Side-chain swaps in a helical minibinder against Synechocystis slr1840

The site on slr1840, an uncharacterized protein from Synechocystis sp., posed a problem of mixed chemistry. A largely nonpolar, proline-containing loop lay beside aromatic side chains and several acidic ones, so a binder had to cover greasy surface without stranding charges or backbone polar groups.

Target sequence: MRQILIAPDSFKGTLSAGEVCQIALDVLAPEFDCVAHPLADGGEGTLEAIANNLDGQWQTVRVQGPLPDQTVDACYLWLPQEETAVIEMARASGLPLVPVGEHNPEIATSYGTGELITHAARRGAKQIQLAIGGSATNDAGLGLLMALGWQFLDSQGQSVGWGGQALGKVAEIIPPVLNAFPQVTVLCDVTNPFYGANGAAQVYAPQKGADPAMVQRLDQGLRHFARVVREFDGFEINFPRAGAAGGMGGGVAWALETKIESGFTAIAKLTQLEQAMAGCDLVITGEGCFDHQSPQGKVVGGVLELAKKINKPAIIVAGQCQLSQTVLPNVLKIFSLVGPDMPLEKALQHPQTALKKRLVQVKQYLIQSQN

Starting binder sequence: SDEVTELAHQIRFLAKVIFYIAHYLKKRGDKDAADKLRELAPRILDLAEKFEETGNPEYLKQVAELVEEVAELIDEILEMAEKTGDPDLAKIAESLAEFIEELAERLEK

Backbone model:
């Protein structure tokens, strides 16, 4: 019996990666030995994809939200066998937690994310995978570091407080006395530096509610903080990817010596995708790209690249096919949910039906090719 | 290799911890211990960078030599903590000792 790895991304807005896997199992499993391996790229659905692959324990912690007077119940995934915690910054310090009209990166704090890290460390985590997408903040991780015991003082010896507005006030850094601390890996797919024309404030602060004057203040704050860090220990914080999540990438790299990895790479390593794929005869992957003009997503691209590397054939199932022929000799066929028998509107309204229909066609294709 | 990257990250983190401890000791007024640690931290960091770039285990031998110097300073700091009855200084020395022991085990691999 042919063993098939089902390794999709979510069909964003319609189906989770786990739901895609379940539909594929229901259609294919009578005829084929299927292994579900739902994936993500470090954004939406990351914790859920990992929880579908590994025995994990959800941990819910009451922490500081992005606004100073706000608390939230934030969850992270504890993986006891891997001695690893997986934390999504957006669950504690994310933009969706901020009411419409109250978006303000000068005030928003990352403190709650630091509280999740503290909780995971106390739980015994040796490693922390920190996904930093969807943040509300432009504080360079200042709040996170304060939760870990850093003090940032102004010229009068007083705490600078929280938010992006605090960055320009920093005159003195007092680090905590750290015990052994888990290795933190930041899941980051953007390349923006800390400050400047392509930096955190200029590129991303408008999406978080900053008007042009605020963008300039935030960028100046980041530049000032970079100077203070350089004077403190010589660290050059303005490197590629440092601007992710309002400067969080740079702040934690400086303070915690974090590693930075792409979201897909980190998730693939954690869930042992290569080992799972090596044990299969065929890989089915997919994504819910319903915009015909969009390039393939990072999950599909990463799965195909790995499948090529270890010489495994692949089938792609996508919302609309935009894969204008990455000519990989190991891609057998591409199936689009949208087609003459399934118009875009119908596929969006009934995504499970559309996917099931295409997976039946995949099954028929595979049965015929065995002969 | 992933092993080179992982070990280099641990060595870099040790240098960071040493620098933080030196900063704490300097603010306490323990200038001699602070100066010794502050001189060692950037040398350890430089070796970690060279090891990461080249994979050359000779840099790990040089790290191990500096780690032994740090271990001697830990003993001095522990003696100082006992004489003064300073629980914060003892805590610092124990924290640094834990990092040193963990790293030494990995360096022997």
């Amino acid at each position: 019996m042919r063993q098939i790895l089902i390794a999709p991304d979510s069909f964003k807005g319609t189906l989770s990666a786990g739901e895609v896997c379940q539909i594929a199992l229901d259609v294919l499993a009578p005829e084929f030995d299927c292994v579900a391996h739902p994936l993500a790229d470090g954004g939406e659905g990351t914790l859920e994809a990992i929880a579908n692959n590994l025995d994990g324990q959800w941990q819910t912690v009451r922490v500081q939200g992005p606004l100073p007077d706000q608390t939230v119940d934030a969850c992270y995934l504890w993986l006891p066998q891997e001695e690893t915690a997986v934390i999504e910054m957006a669950r504690a310090s994310g933009l969706p937690l901020v009411p419409v009209g109250e978006h303000n990166p000068e005030i928003a704090t990352s403190y709650g994310t630091g509280e999740l890290i503290t909780h995971a460390a106390r739980r015994g985590a040796k490693q922390i995978q920190l996904a930093i997408g969807g943040s509300a903040t432009n504080d360079a991780g200042l709040g996170l570091l304060m939760a870990l015991g850093w003090q940032f003082l102004d010229s009068q010896g007083q705490s600078v407080g929280w938010g992006g507005q605090a960055l320009g006030k920093v005159a003195e850094i007092i680090p905590p006395v750290l015990n052994a601390f888990p290795q933190v890996t930041v899941l980051c797919d953007v390349t923006n530096p800390f400050y400047g024309a392509n930096g955190a404030a200029q590129v991303y602060a408008p999406q978080k509610g900053a008007d042009p004057a605020m963008v300039q203040r935030l960028d100046q704050g980041l530049r000032h903080f970079a100077r203070v860090v350089r004077e403190f220990d010589g660290f050059e914080i303005n490197f590629p990817r440092a601007g992710a999540a309002g400067g969080m990438g740079g702040g934690v790299a400086w303070a915690l010596e974090t590693k930075i990895e792409s979201g897909f790479t980190a998730i693939a390593k954690l869930t042992q995708l290569e080992q799972a794929m090596a044990g299969c005869d065929l890989v089915i992957t997919g994504e819910g790209c319903f915009d015909h003009q969009s390039p393939q997503g990072k999950v599909v691209g990463g799965v195909l690249e790995l499948a090529k590397k270890i010489n495994k054939p692949a089938i792609i199932v996508a919302g609309q096919c935009q894969l204008s022929q990455t000519v990989l000799p190991n891609v057998l066929k591409i199936f689009s949910l949208v087609g003459p028998d399934m118009p875009l509107e119908k596929a969006l309204q009934h995504p499970q039906t559309a996917l099931k229909k295409r997976l039946v066609q995949v099954k028929q294709y595979l049965i015929q090719s065995q002969n | 290799s992933d092993e080179v990257t992982e070990l280099a990250h641990q060595i870099r983190f040790l240098a960071k911890v040493i620098f933080y401890i030196a900063h704490y000791l300097k603010k306490r007024g323990d200038k001699d211990a602070a100066d010794k640690l502050r001189e060692l931290a950037p040398r350890i960091l430089d070796l970690a960078e060279k090891f990461e770039e080249t994979g050359n285990p000779e840099y790990l031998k040089q790290v191990a030599e500096l780690v032994e110097e740090v271990a001697e300073l830990i003993d001095e700091i522990l003696e100082m903590a006992e004489k003064t009855g300073d629980p914060d200084l003892a805590k610092i020395a124990e924290s640094l000792a834990e990092f040193i022991e963990e790293l030494a085990e990995r360096l022997e691999k």

All structures and binding changes described here were computed predictions, and none was measured. Each mutant was compared with the template, meaning the best design up to that point. The binder had 109 residues, and every target residue named below has a higher number than that.

The first mutant was H9M+F19I, both on binder helix 1. H9 had hydrogen-bonded to the backbone of target E257 and touched K259, while F19 had rested on target F232 and D233. The pair was predicted to be harmful. I19 kept the same partners, but the binder shifted, with M9 meeting target F181 and binder F13 leaving F181, L256 and E257 for W150 and P175. Displacing that ring may have been the cost.

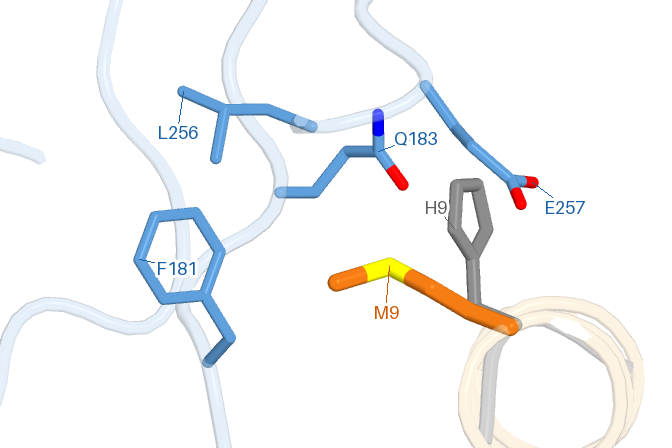
H9M near target F181, Q183, L256 and E257, with the old binder laid onto the new pose, the old side chain gray, the new one orange and target residues blue. Throughout, dashed lines are the polar contacts of just the one model drawn; the description keeps to bonds found in a majority of the models.

H9V+H23R replaced the same histidine along with H23, which had lain against target P175 and F232. The prediction was harmful here too. V9 touched target E257, R23 bonded to the backbone of A171, and the binder moved. F13 again lost its original partners, suggesting a similar cause.

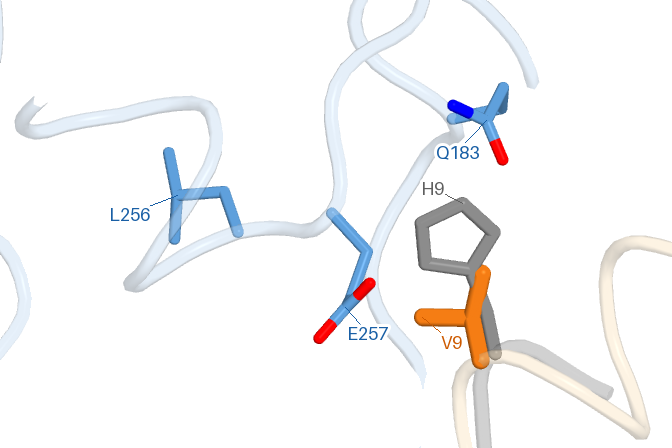
H9V beside target Q183, L256 and E257, with the old binder overlaid on the new pose.

H9I+H23N exchanged those two histidines again, one by target E257 and K259, the other by P175 and F232. This mutant was predicted to be very helpful and became the template. In a shifted pose, I9 leaned on target Q183, and both N23 and binder R38 hydrogen-bonded to the backbone of F232. F13 lost E257 but held F181 and L256. The new backbone bonds offered a plausible explanation, although neither swap was tested alone.

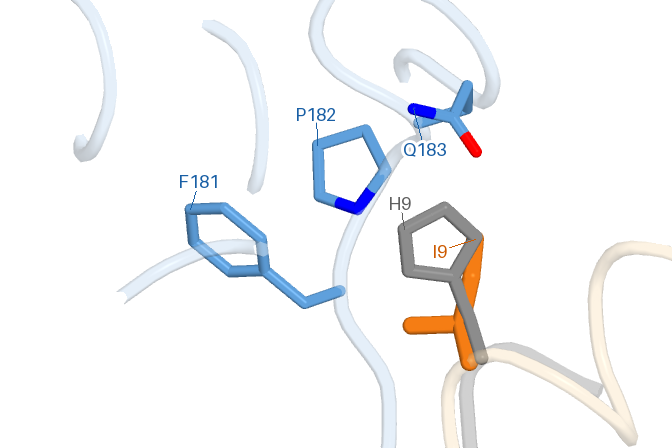
H9I beside target F181, P182 and Q183, with the old binder overlaid on the new pose.

L45Q changed a helix 2 leucine that had no lasting contact with the target. It was predicted to be harmless but no improvement, so the template stayed. Q45 only grazed target D233. Elsewhere, new hydrogen bonds from binder D2 and T5 may have offset losses that included the N23 backbone bond.

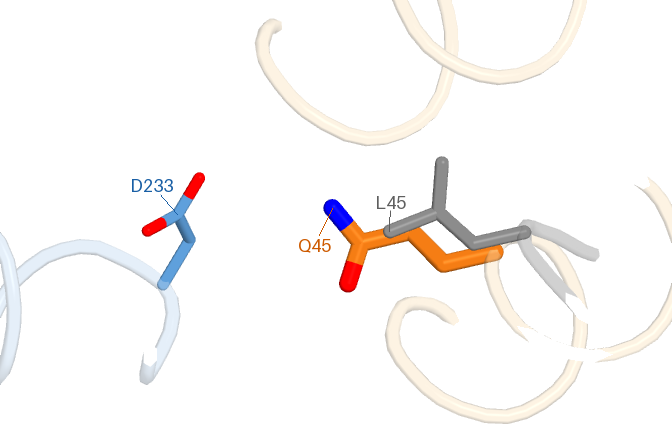
L45Q next to target D233.

I9G+N23H removed the side chain resting on target Q183 and replaced the asparagine bonded to the F232 backbone. The combination was predicted to be very harmful, and the binder could not be placed reliably. Glycine offers little packing surface and tends to loosen helices, but its effect could not be separated from the loss of N23.

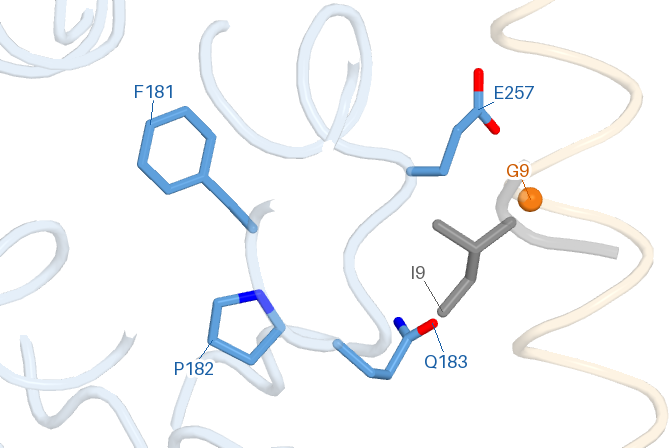
I9G with target F181, P182, Q183 and E257.

F99Y added a hydroxyl to a helix 4 ring that had covered target V177 and L178. The swap came out as harmful in the prediction. Y99 kept both contacts, reached N179 and bonded to the L178 backbone, yet binder N23 lost its bond and E6 lost a salt bridge to target K126. The local gain may have been paid for elsewhere.

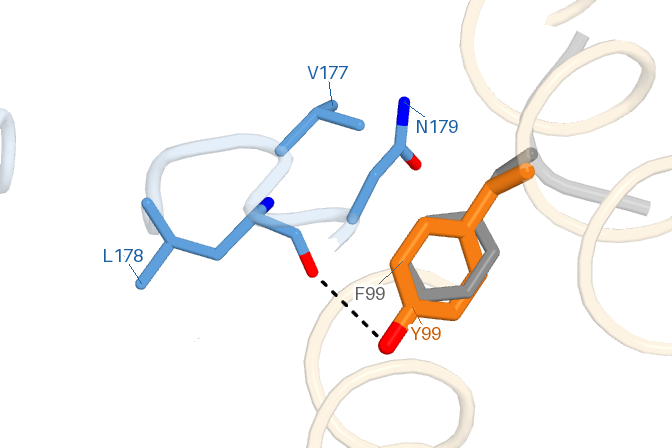
F99Y against target V177, L178 and N179.

R12H+N23H put histidines in place of the helix 1 arginine lying against target E257 and the asparagine bonded to F232. This was predicted to be severely harmful, and no trustworthy pose emerged. Losing a positive charge beside a glutamate could have contributed. Both mutants that restored H23 fared badly, which pointed toward N23 without isolating it.

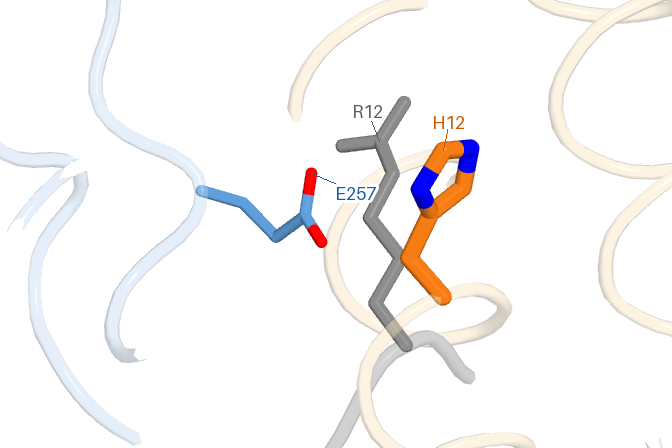
R12H next to target E257.

L45V put a smaller, branched side chain at the helix 2 position where leucine had made no persistent target contact. Predicted to be helpful, it was carried into the template. V45 also stayed off the target, while binder I9 and F13 gained contact with E257 and F99 with N179. An adjustment of the binder's own packing was possible, but the contacts gave no direct explanation.

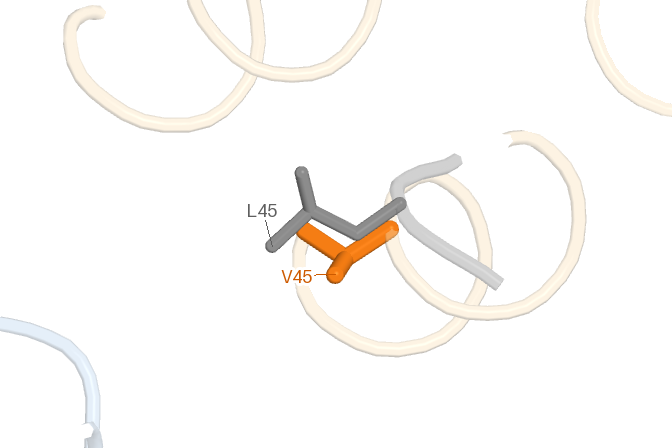
L45V, with no target residue close enough to be drawn.

F13Y+D88K altered the helix 1 ring seated among target L178, F181, L256 and E257, together with a helix 4 aspartate that had no regular target partner. The predicted effect was neutral, and neither swap was kept. Y13 retained L178 and F181, met W150 and bonded to the P176 backbone, while K88 found no steady partner. The tyrosine seemed to trade one set of contacts for a comparable one.

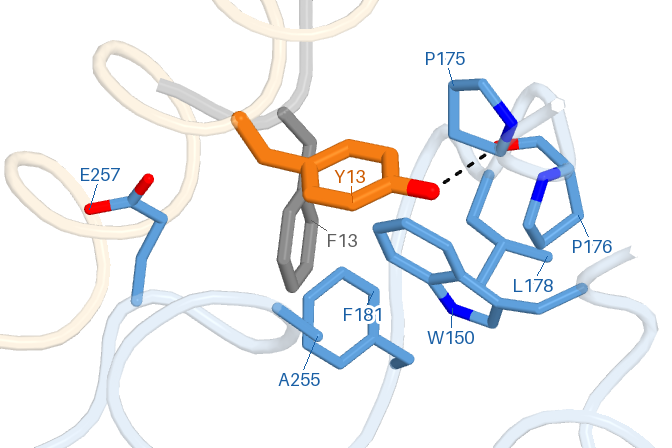
F13Y among target W150, P175, P176, L178, F181, A255 and E257.

Q10Y replaced a helix 1 glutamine that had touched target N179 and hydrogen-bonded to its backbone. The change was predicted to be harmful. Y10 merely brushed N179, and binder F13 slid from target L178 and L256 toward W150 and P176. The bulky ring probably fitted poorly against this loop.

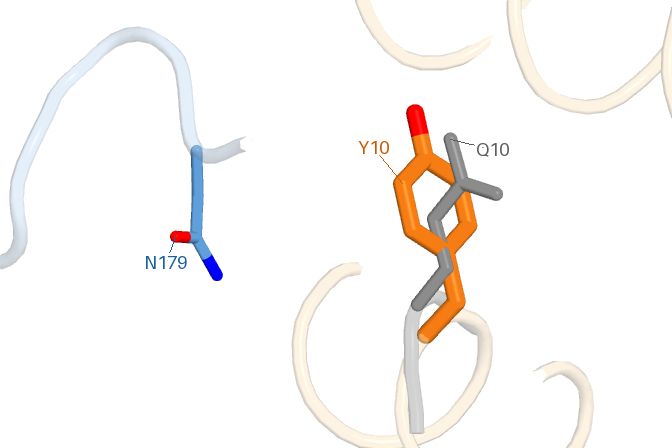
Q10Y next to target N179.

F13V+Y20I made two helix 1 aromatics into smaller aliphatic residues. F13 had contacted target L178, F181, L256 and E257, and Y20 had lain on I174, P175 and F232. The prediction marked the pair as very harmful and gave no dependable pose. The shorter side chains presumably covered too little nonpolar surface, though either swap could have dominated.

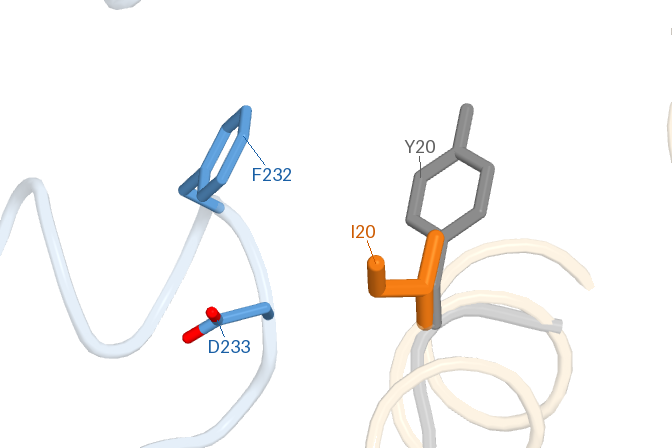
Y20I near target F232 and D233, with the old binder overlaid on the new pose.

Q10T+F13W shortened the residue bonded to target N179 and enlarged the ring seated by L178, F181, L256 and E257. Together they were predicted to be very harmful. T10 made no consistent contact, W13 touched only W150 and F181, and binder K16 and F19 lost their packing against target W254 and F232, respectively. The indole may have been too large to let the helix settle.

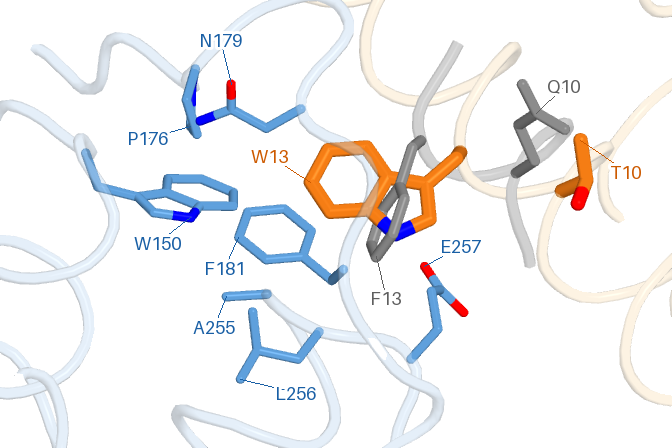
F13W and Q10T among target W150, P176, N179, F181, A255, L256 and E257.

K16Y replaced a helix 1 lysine that had formed salt bridges with target D233 and E257, bonded to the W254 backbone and lain along W150, W254 and A255. This single swap was predicted to be highly harmful, leaving the binder's placement uncertain. The likely reason was that a neutral ring could not stand in for a flexible cation between two carboxylates.

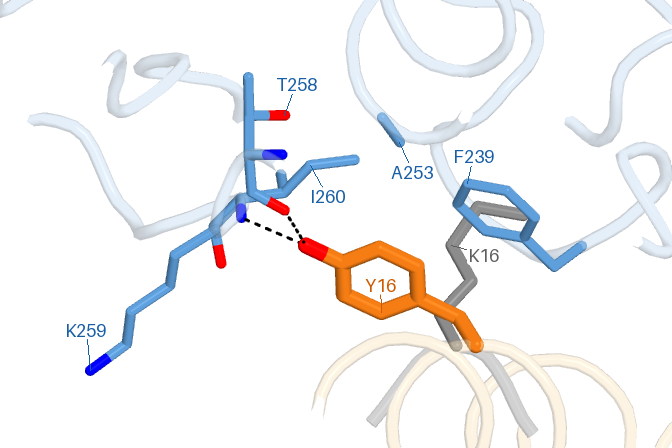
K16Y with target F239, A253, T258, K259 and I260, with the old binder overlaid on the new pose.

Q10T alone replaced the glutamine bonded to the backbone of target N179. It was predicted to be slightly helpful and joined the template. T10 touched N179 without the hydrogen bond, while binder E6 bonded to the A180 backbone and K16 added contacts with P175 and F232. A compact residue may have allowed closer seating. The result also implicated F13W, alone or in combination, in the large loss with Q10T+F13W.

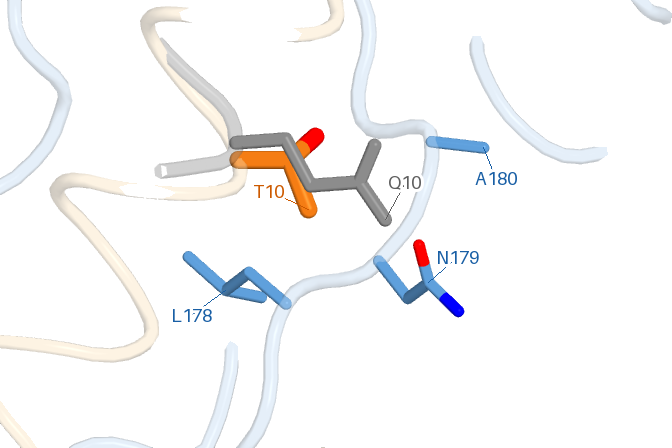
Q10T beside target L178, N179 and A180.

The best design overall carried H9I+Q10T+H23N+L45V. It was predicted to bind far better than the start, and its interface was modelled with confidence.

Final binder sequence: SDEVTELAITIRFLAKVIFYIANYLKKRGDKDAADKLRELAPRIVDLAEKFEETGNPEYLKQVAELVEEVAELIDEILEMAEKTGDPDLAKIAESLAEFIEELAERLEK

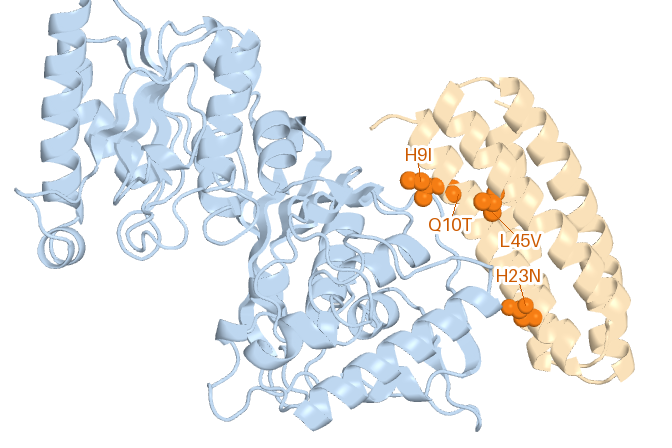
The whole final complex, with the target pale blue, the binder pale orange and the side chains that differ from the start as orange spheres.

The predictions favored an interface carried by binder helix 1, with lysine at position 16 between target D233 and E257, and R12 also pairing with E257. They favored aromatics at 13 and 20 over the nonpolar patches around target F181 and P175, with phenylalanine at 13 and tyrosine apparently tolerated there. Isoleucine at 9 and asparagine at 23 were favored as a pair, the latter bonding to the target F232 backbone, along with a compact threonine at 10. Outside that helix, valine was preferred at 45 and phenylalanine over tyrosine at 99. The predictions argued against tyrosine at 10 or 16, tryptophan at 13, shrinking both 13 and 20, and restoring H23 alongside G9 or H12. An added hydrogen bond was not enough to improve predicted binding when established contacts were lost with it.